# Editing a nanobody against molybdopterin converting factor

The surface this nanobody covered on molybdopterin converting factor was a patch of strands carrying phenylalanine, methionine and leucine side chains. A short helix, an arginine-bearing loop and the protein's glycine-rich tail bordered it. All structures and binding outcomes described here were computed, and none was measured.

Target sequence: MVKVKLFATLIGFTGKRAMEINGVKTVRELLDKMDELFPGFKKEIEKGFMILVNGRNIEHLQGPETPLKEDDTVSVFPPAGGG

Starting nanobody: QVQLVESGGGLVQAGGSLRLSCAASGNLGNYVAVGWYRQTPGSQRELVATIVRIGSSYAGNTNYVDSVKGRFTISGDNAKNTVYLQMSSLKPEDTAVYYCNLDEIDEDDGGVYDYWGQGTQVTVSS

Predicted structure:
Amino acid sequence: MVKVKLFATLIGFTGKRAMEINGVKTVRELLDKMDELFPGFKKEIEKGFMILVNGRNIEHLQGPETPLKEDDTVSVFPPAGGG
Amino acid sequence: QVQLVESGGGLVQAGGSLRLSCAASGNLGNYVAVGWYRQTPGSQRELVATIVRIGSSYAGNTNYVDSVKGRFTISGDNAKNTVYLQMSSLKPEDTAVYYCNLDEIDEDDGGVYDYWGQGTQVTVSS
């Protein structure tokens, strides 16, 4: 199982702070599954949300193709705002 | 490891204002989300407002539940590592126990650490 942690507007969007997702092998597959469960999820995160796998931003990994394994934690975290 | 100290609750008349504070102690990682939640008896905790901290700065990425937009403001003080909820134009329906929540994402072990304050009562009389 992959653990998903949600922040900021995503908490209100999904009604959840955390959830578990099965059957995904990459970040891309996870995001596809989340968008299926919560229509509009991908559009919401296109507002500049970061995706962290075990605390590391996927921009420093393999991007959407970053592999996921059992018990990984994926955090969908908002960007720094200018104020 | 992180402790949260809440203050600022109390009794206030409708239309009044209160400022809640949530002071965090300890060293925090680079990715922190702080939120205020509220709860009435018989209900689940409801998100009220969130702010994020990246590095050592509360950078503004703020969000509010619709029922408080324009009345409540969440802000952070980097030097004190304290988050505030400024509540204005208070209504009786804002009466609840308000909880501070802090989620820290640890880049070293990959864990997400979740901390809650003890809660502070806000009572708005008509």

Residues are numbered sequentially along each chain, not by an antibody scheme. Every substitution was in the binder, and each design was made from, and compared with, the best design so far.

## Val32Phe

Val32, in CDR1, only grazed the target's Phe77. Swapping in phenylalanine left a weaker predicted binder, with no reliable placement on the target. The ring may have been too bulky for this spot, and valine stayed.

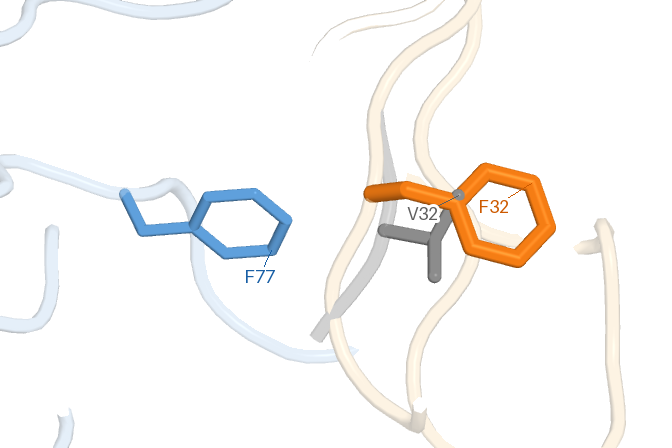
Val32Phe beside the target's Phe77, with the old side chain gray, the new one orange and target residues blue. Each close-up shows one of several predicted models, with close polar atoms joined by dashes; the discussion ignores those that don't recur across predictions.

## Val32Ile

The same valine, at the edge of the target's Phe77, next became isoleucine. The modelled interface was plausibly as stable as before. Isoleucine also just brushed Phe77, suggesting that one extra carbon fitted but found nothing useful to do. It was not carried forward.

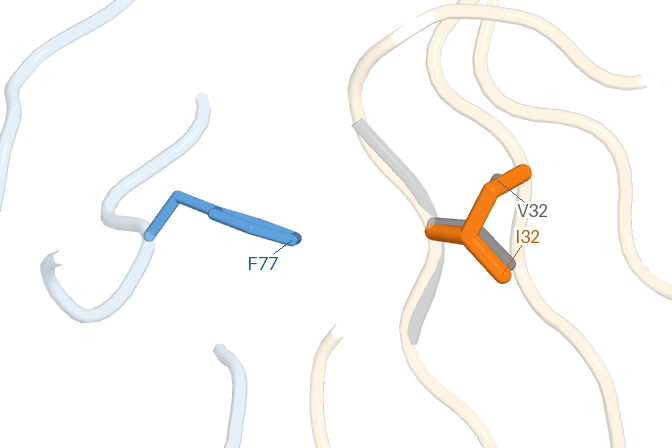
Val32Ile beside the target's Phe77.

## Ile105Tyr

Ile105, in CDR3, nestled against the target's Phe7, Leu52 and Phe77. Tyrosine here greatly weakened predicted binding, and no convincing complex emerged. A long, flat ring with a polar tip probably could not fit where the compact, branched isoleucine had sat. Ile105 remained.

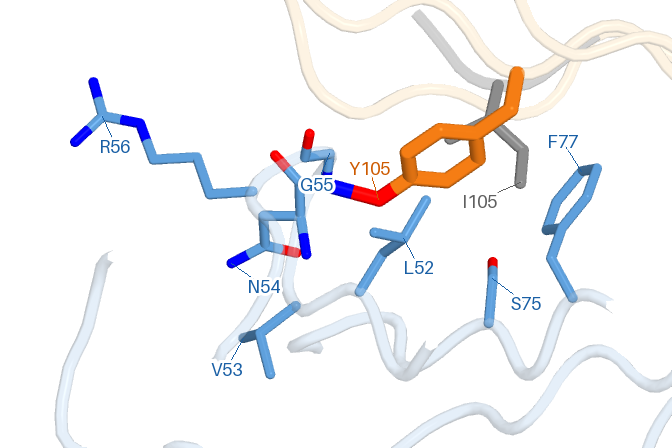
Ile105Tyr among target residues including Leu52, Ser75 and Phe77.

## Tyr31Val + Ala59Arg

Tyr31, in CDR1, lay across the target's Met50, Leu52 and Phe77. Ala59, in CDR2, touched the target's Ala80 and shared a backbone hydrogen bond with Gly81. The model indicated severely impaired binding for this pair, and it was dropped. With no dependable pose, the cause was unclear: valine may have covered too little hydrophobic surface, or arginine may have crowded the tail.

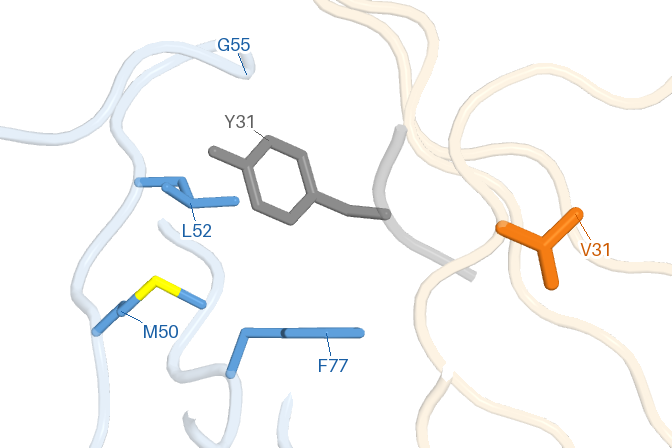
Tyr31Val, laid onto the earlier design's pose, near the target's Met50, Leu52 and Phe77.

## Asp103Ser

Asp103, in CDR3, rested against the target's Phe7 and formed a salt bridge with Arg17. As I read the prediction, serine was a non-event for binding. It hydrogen-bonded to Arg17 but lost Phe7, while the binder's Ile105 traded the target's Leu52 for Ser75. A neutral hydrogen bond apparently sufficed here, perhaps because the binder's Asp114 also paired with Arg17. Without a gain, aspartate stayed.

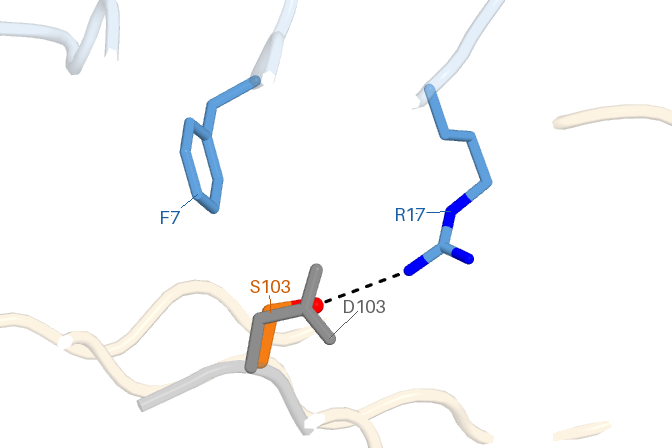
Asp103Ser with the target's Phe7 and Arg17.

## Tyr31Thr + Ala59Pro

This design replaced Tyr31, over the target's Met50, Leu52 and Phe77, and Ala59, beside Ala80 and Gly81. When both substitutions went in, predicted affinity fell sharply, and the binder could not be placed with confidence. Threonine offers little hydrophobic cover, and proline lacks the backbone NH used to donate a hydrogen bond. Either could have mattered, and neither was kept.

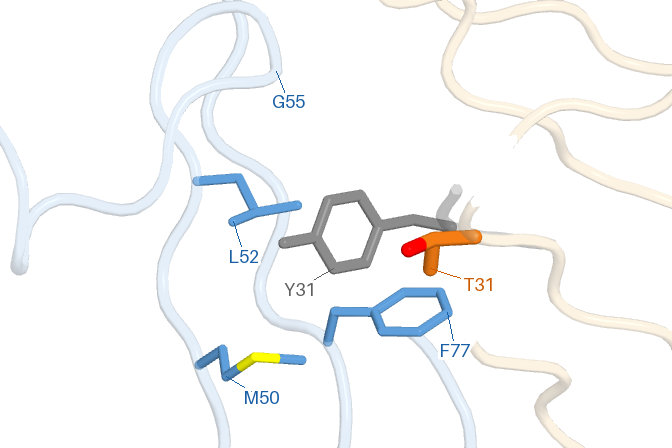
Tyr31Thr, laid onto the earlier design's pose, near the target's Met50, Leu52 and Phe77.

## Thr50Phe + Gly110Leu

Thr50, in CDR2, skimmed the target's Ala8, and Gly110, in CDR3, skimmed Asn54, Gly55 and Thr73. Swapping in both larger residues gave a much weaker predicted binder with no settled pose, so they were discarded. A light contact need not mean spare room, and either side chain may have caused crowding.

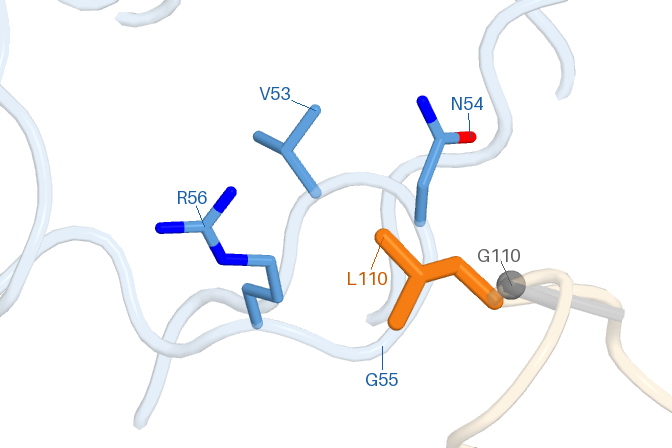
Gly110Leu, laid onto the earlier design's pose, by the target's Val53, Asn54, Gly55 and Arg56.

## Ala33Gln + Asp106Asn

Ala33, in CDR1, sat against the target's Phe7 and Phe77, while Asp106, in CDR3, lightly touched Asn54 and Gly55. The modelled interface after these substitutions was plausibly more stable, and this became the best design so far.

Gln33 gave up Phe77, kept Phe7 and hydrogen-bonded to the backbone of the target's Ala8. The binder's Asn63 also bonded to that backbone, and Ile105 reached the target's Ser75. Asn106 made no lasting contact. Glutamine's reach and amide tip offered an attractive explanation, but removing the charge at position 106 could also have helped.

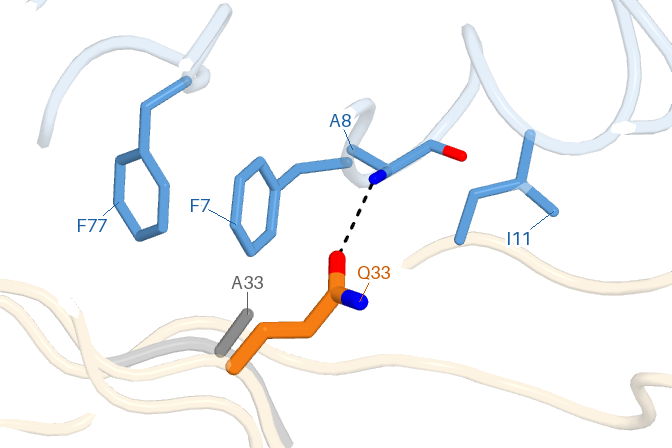
Ala33Gln with the target's Phe7, Ala8, Ile11 and Phe77.

## Val52Ser

The binder's Val52, in CDR2, leaned on the target's Phe77 and Pro78. Serine in its place strengthened predicted binding and was carried forward. It kept Phe77 and lost Pro78, so the contacts did not explain the gain. Perhaps a smaller side chain let the loop settle more comfortably.

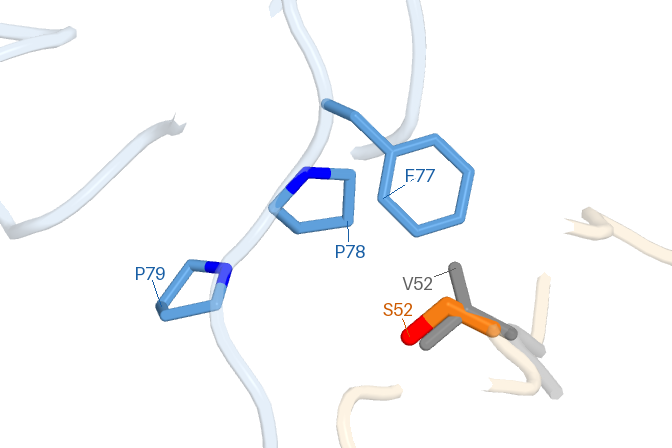
Val52Ser with the target's Phe77, Pro78 and Pro79.

## Gly110Thr + Asp114Lys

Gly110 hovered by the target's Asn54 and Gly55, and Asp114, also in CDR3, formed a salt bridge with Arg17. The model reported heavily impaired binding, and the pair was set aside. Thr110 made a backbone hydrogen bond to the target's Thr73, but Lys114 brought positive charge close to Lys5 and Arg17. The binder's Ile105 also lost Ser75. Turning attraction into repulsion was a likely cause, although threonine's share could not be separated.

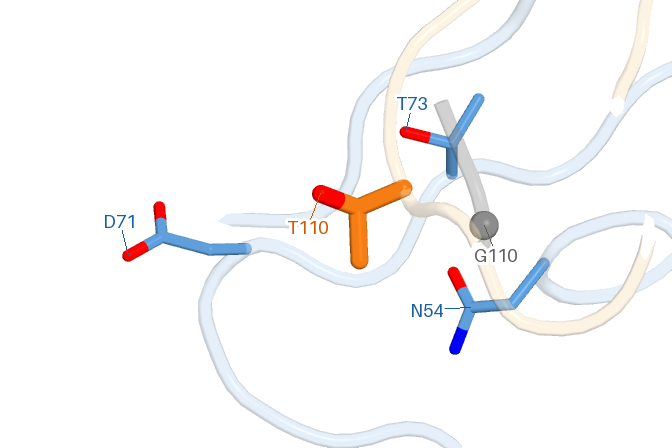
Gly110Thr, with the old binder laid onto the new pose, near the target's Asn54, Asp71 and Thr73.

## Ile54Pro

Ile54, in CDR2, contacted the target's Phe77 and Ala80. To my eye, the prediction made proline a loss for binding, and isoleucine stayed. Pro54 held both contacts, and the binder's Asp103 gained a salt bridge to the target's Lys5. However, Ala59 slipped off the target's Ala80, and Asn63 lost its hydrogen bond to Ala8. In this sequence context, proline's constrained backbone may have shifted the loop unfavorably.

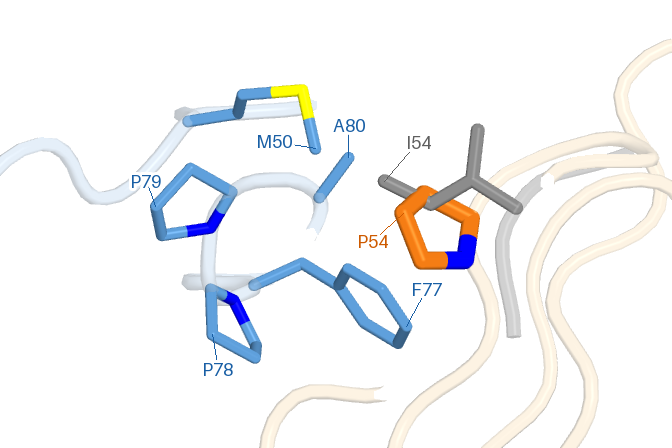
Ile54Pro with the target's Met50, Phe77 and Ala80.

## Arg53Phe + Ile54Pro

Here the replacement of Ile54, against the target's Phe77 and Ala80, came with that of Arg53, which only brushed Phe77. With both in the binder, predicted affinity rose, making this the best design so far.

Phe53 still hardly met Phe77, but Pro54 now reached the target's Met50 as well. The binder's Ser52 picked up Pro78 and Tyr58 picked up Ala80, while Ala59 lost Ala80 and Ile105 lost Ser75. Since proline alone had lowered the prediction, Arg53Phe made the difference in this context, probably by influencing how the loop sat. Whether it would have helped without proline was untested.

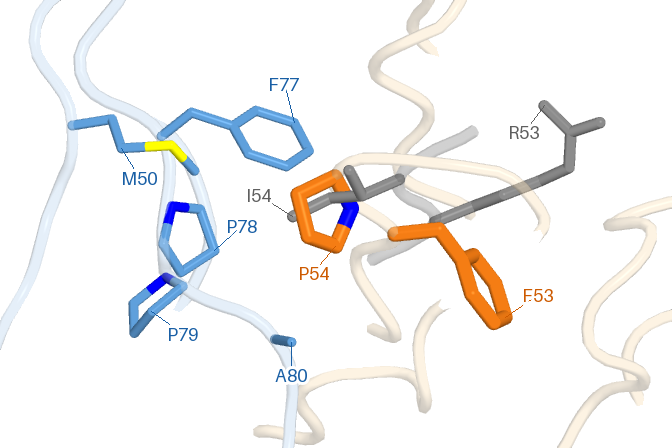
Arg53Phe + Ile54Pro with the target's Met50, Phe77, Pro78 and Ala80.

## Pro54Met + Asp114Trp

Pro54 now met the target's Met50, Phe77 and Ala80, and Asp114 still paired with Arg17. Swapping in methionine and tryptophan left a far weaker predicted binder, which was not kept. Met54 lost Phe77, and Trp114 lay against the target's Ala18 with no salt bridge. The binder's Tyr37, Tyr58 and Asp103 also lost packing against Arg17, Ala80 and Phe7, respectively. Lost charge pairing, a looser CDR2, or both could have been responsible.

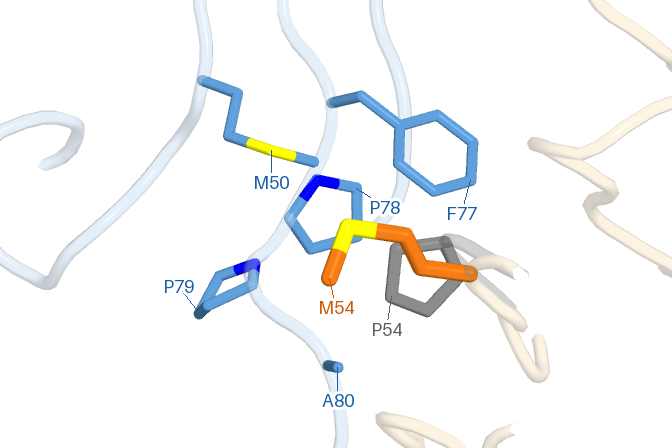
Pro54Met with the target's Met50, Phe77 and Ala80.

## Val32Ala + Gln33Met

Val32 grazed the target's Phe77, while Gln33 touched Phe7 and bonded to the Ala8 backbone. The modelled interface after this pair was plausibly much less stable, so both earlier residues stayed. Ala32 still grazed Phe77, and Met33 contacted Phe7 and Ile11 but could not replace the amide's hydrogen bond. The binder's Asn63 lost its Ala8 bond too, and Tyr58 left Ala80. This hinted that polar contacts suited Ala8, though shrinking Val32 may also have unsettled CDR1.

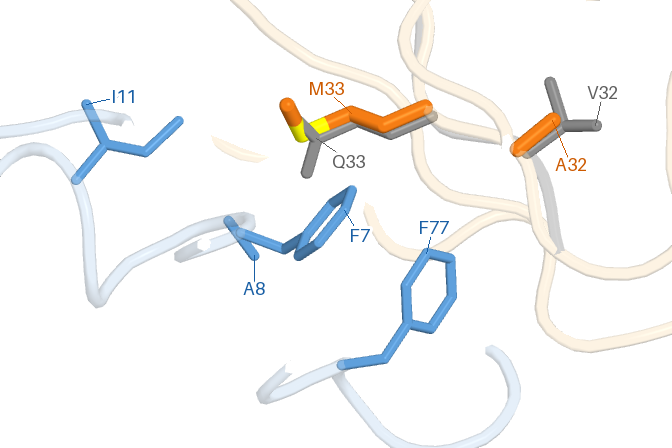
Val32Ala + Gln33Met with the target's Phe7, Ala8, Ile11 and Phe77.

## Ser52Pro + Gly110Ala

Ser52 lay against the target's Phe77 and Pro78, and Gly110 just reached Asn54 and Gly55. Together, proline and alanine greatly weakened predicted binding, leaving no trustworthy pose, and were dropped. Both restrict the backbone more than the residues they replaced, so either loop may have lost a shape it needed.

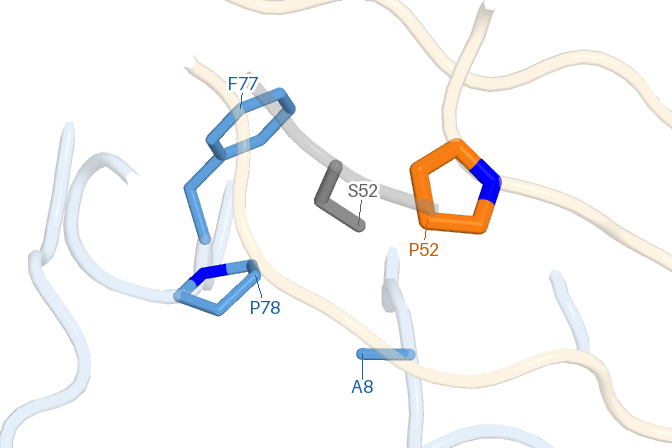
Ser52Pro with the target's Ala8, Phe77 and Pro78.

## Ile105Leu

Ile105, still against the target's Phe7, Leu52 and Phe77, became its isomer leucine. The model showed severely impaired binding and found no reliable arrangement. Leucine is similarly hydrophobic but branches one carbon farther from the backbone. Together with the tyrosine result, this suggested that the site depended on shape as well as greasiness. Isoleucine stayed.

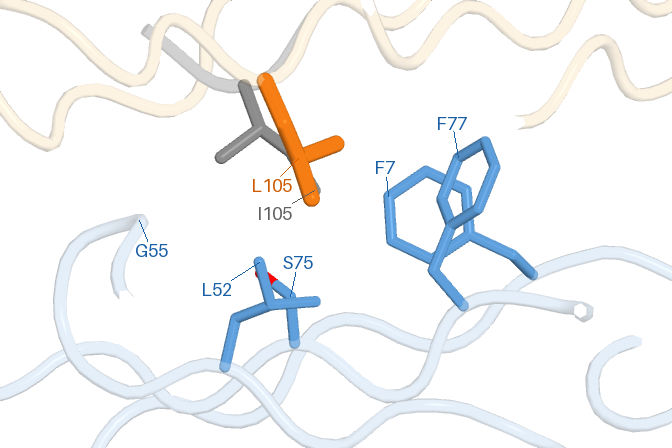
Ile105Leu with the target's Phe7, Leu52, Ser75 and Phe77.

## Gly110Glu + Asp114Gln

Gly110 sat at the fringe of the target's Asn54 and Gly55, and Asp114 held its salt bridge to Arg17. I read the prediction for this pair as a loss for binding, and it was not adopted. Glu110 settled against Asn54 and the binder's Glu107 against Gly55, but Gln114 scarcely reached Arg17, and Asn63 lost its Ala8 bond. The drop was milder than with Lys114 or Trp114, which would fit a neutral amide being less disruptive, although the accompanying substitutions differed.

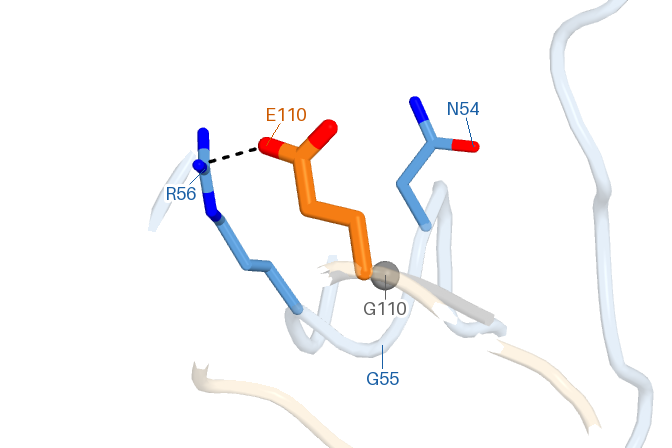
Gly110Glu by the target's Asn54, Gly55 and Arg56.

## Phe53Leu + Asp103His

Phe53 had only slight contact with the target's Phe77, while Asp103 touched Phe7 and paired with Arg17. When leucine and histidine went in, predicted affinity fell steeply and no credible pose remained, so neither was kept. Serine had been tolerated at position 103, so lost charge alone seemed an unlikely cause. Histidine's bulk, or the loss of Phe53's influence on CDR2, was more plausible.

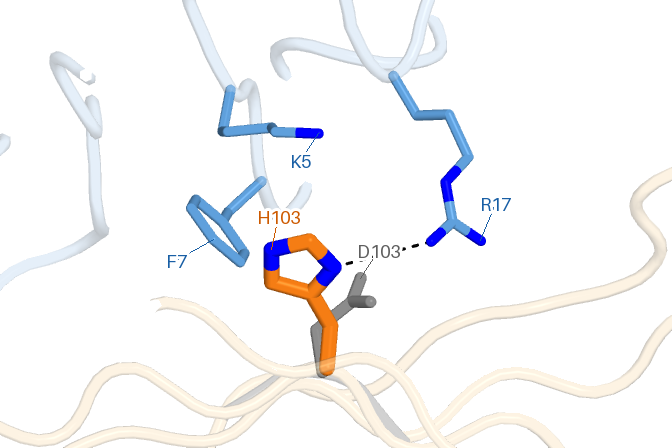
Asp103His with the target's Lys5, Phe7 and Arg17.

## Tyr58Glu + Ile105Arg

Tyr58, in CDR2, covered the target's Ala80, and Ile105 sat against Phe7, Leu52 and Phe77. Swapping in these charged residues gave a much weaker predicted binder that could not be placed reliably, and they were discarded. Arginine was a likely misfit among the hydrophobic side chains, given that even leucine had fared poorly, but Glu58 may have added to the loss.

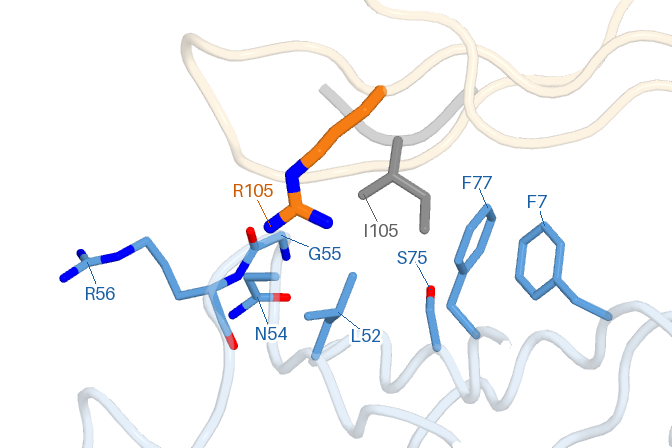
Ile105Arg, laid onto the earlier design's pose, near the target's Phe7, Leu52 and Phe77.

## Ala33Gln + Val52Ser + Arg53Phe + Ile54Pro + Asp106Asn

The best design overall carried these five substitutions. It was predicted to bind far better than the starting nanobody, although confidence in its interface was only moderate.

Final nanobody: QVQLVESGGGLVQAGGSLRLSCAASGNLGNYVQVGWYRQTPGSQRELVATISFPGSSYAGNTNYVDSVKGRFTISGDNAKNTVYLQMSSLKPEDTAVYYCNLDEINEDDGGVYDYWGQGTQVTVSS

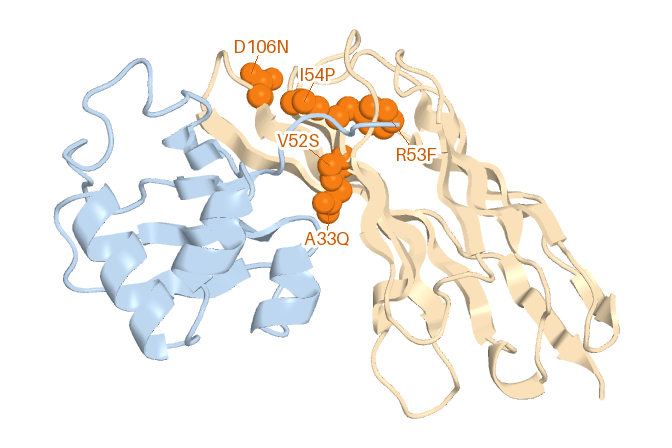
The whole final complex, with the target pale blue, the binder pale orange and side chains that differ from the start as orange spheres.

## What the target wants from a binder

The predictions favored close-fitting hydrophobic cover over the target's Phe7, Met50, Leu52 and Phe77. The clearest preference was for the binder's Ile105, where neither leucine nor tyrosine could stand in. Tyr31's broad ring also appeared valuable, although it was only ever replaced together with Ala59, the backbone partner of the target's Gly81. Position 32 accepted valine or isoleucine but not phenylalanine.

In CDR2, the predictions favored a small serine at 52 and Pro54 accompanied by Phe53, with Tyr58 resting on the target's Ala80. Around the rim they favored polar partners: Gln33 and Asn63 for the Ala8 backbone, and Asp114 for Arg17, supported by Tyr37, Asn101 and aspartate or serine at 103. The evidence for Gln33 and Asp114 came only from paired substitutions, as did that for keeping Gly110, whose replacement always accompanied a predicted loss.

The changes to avoid, on these predictions, were reshaping Ile105, putting positive charge or bulk opposite the target's Arg17, and adding large side chains merely because a contact looked light.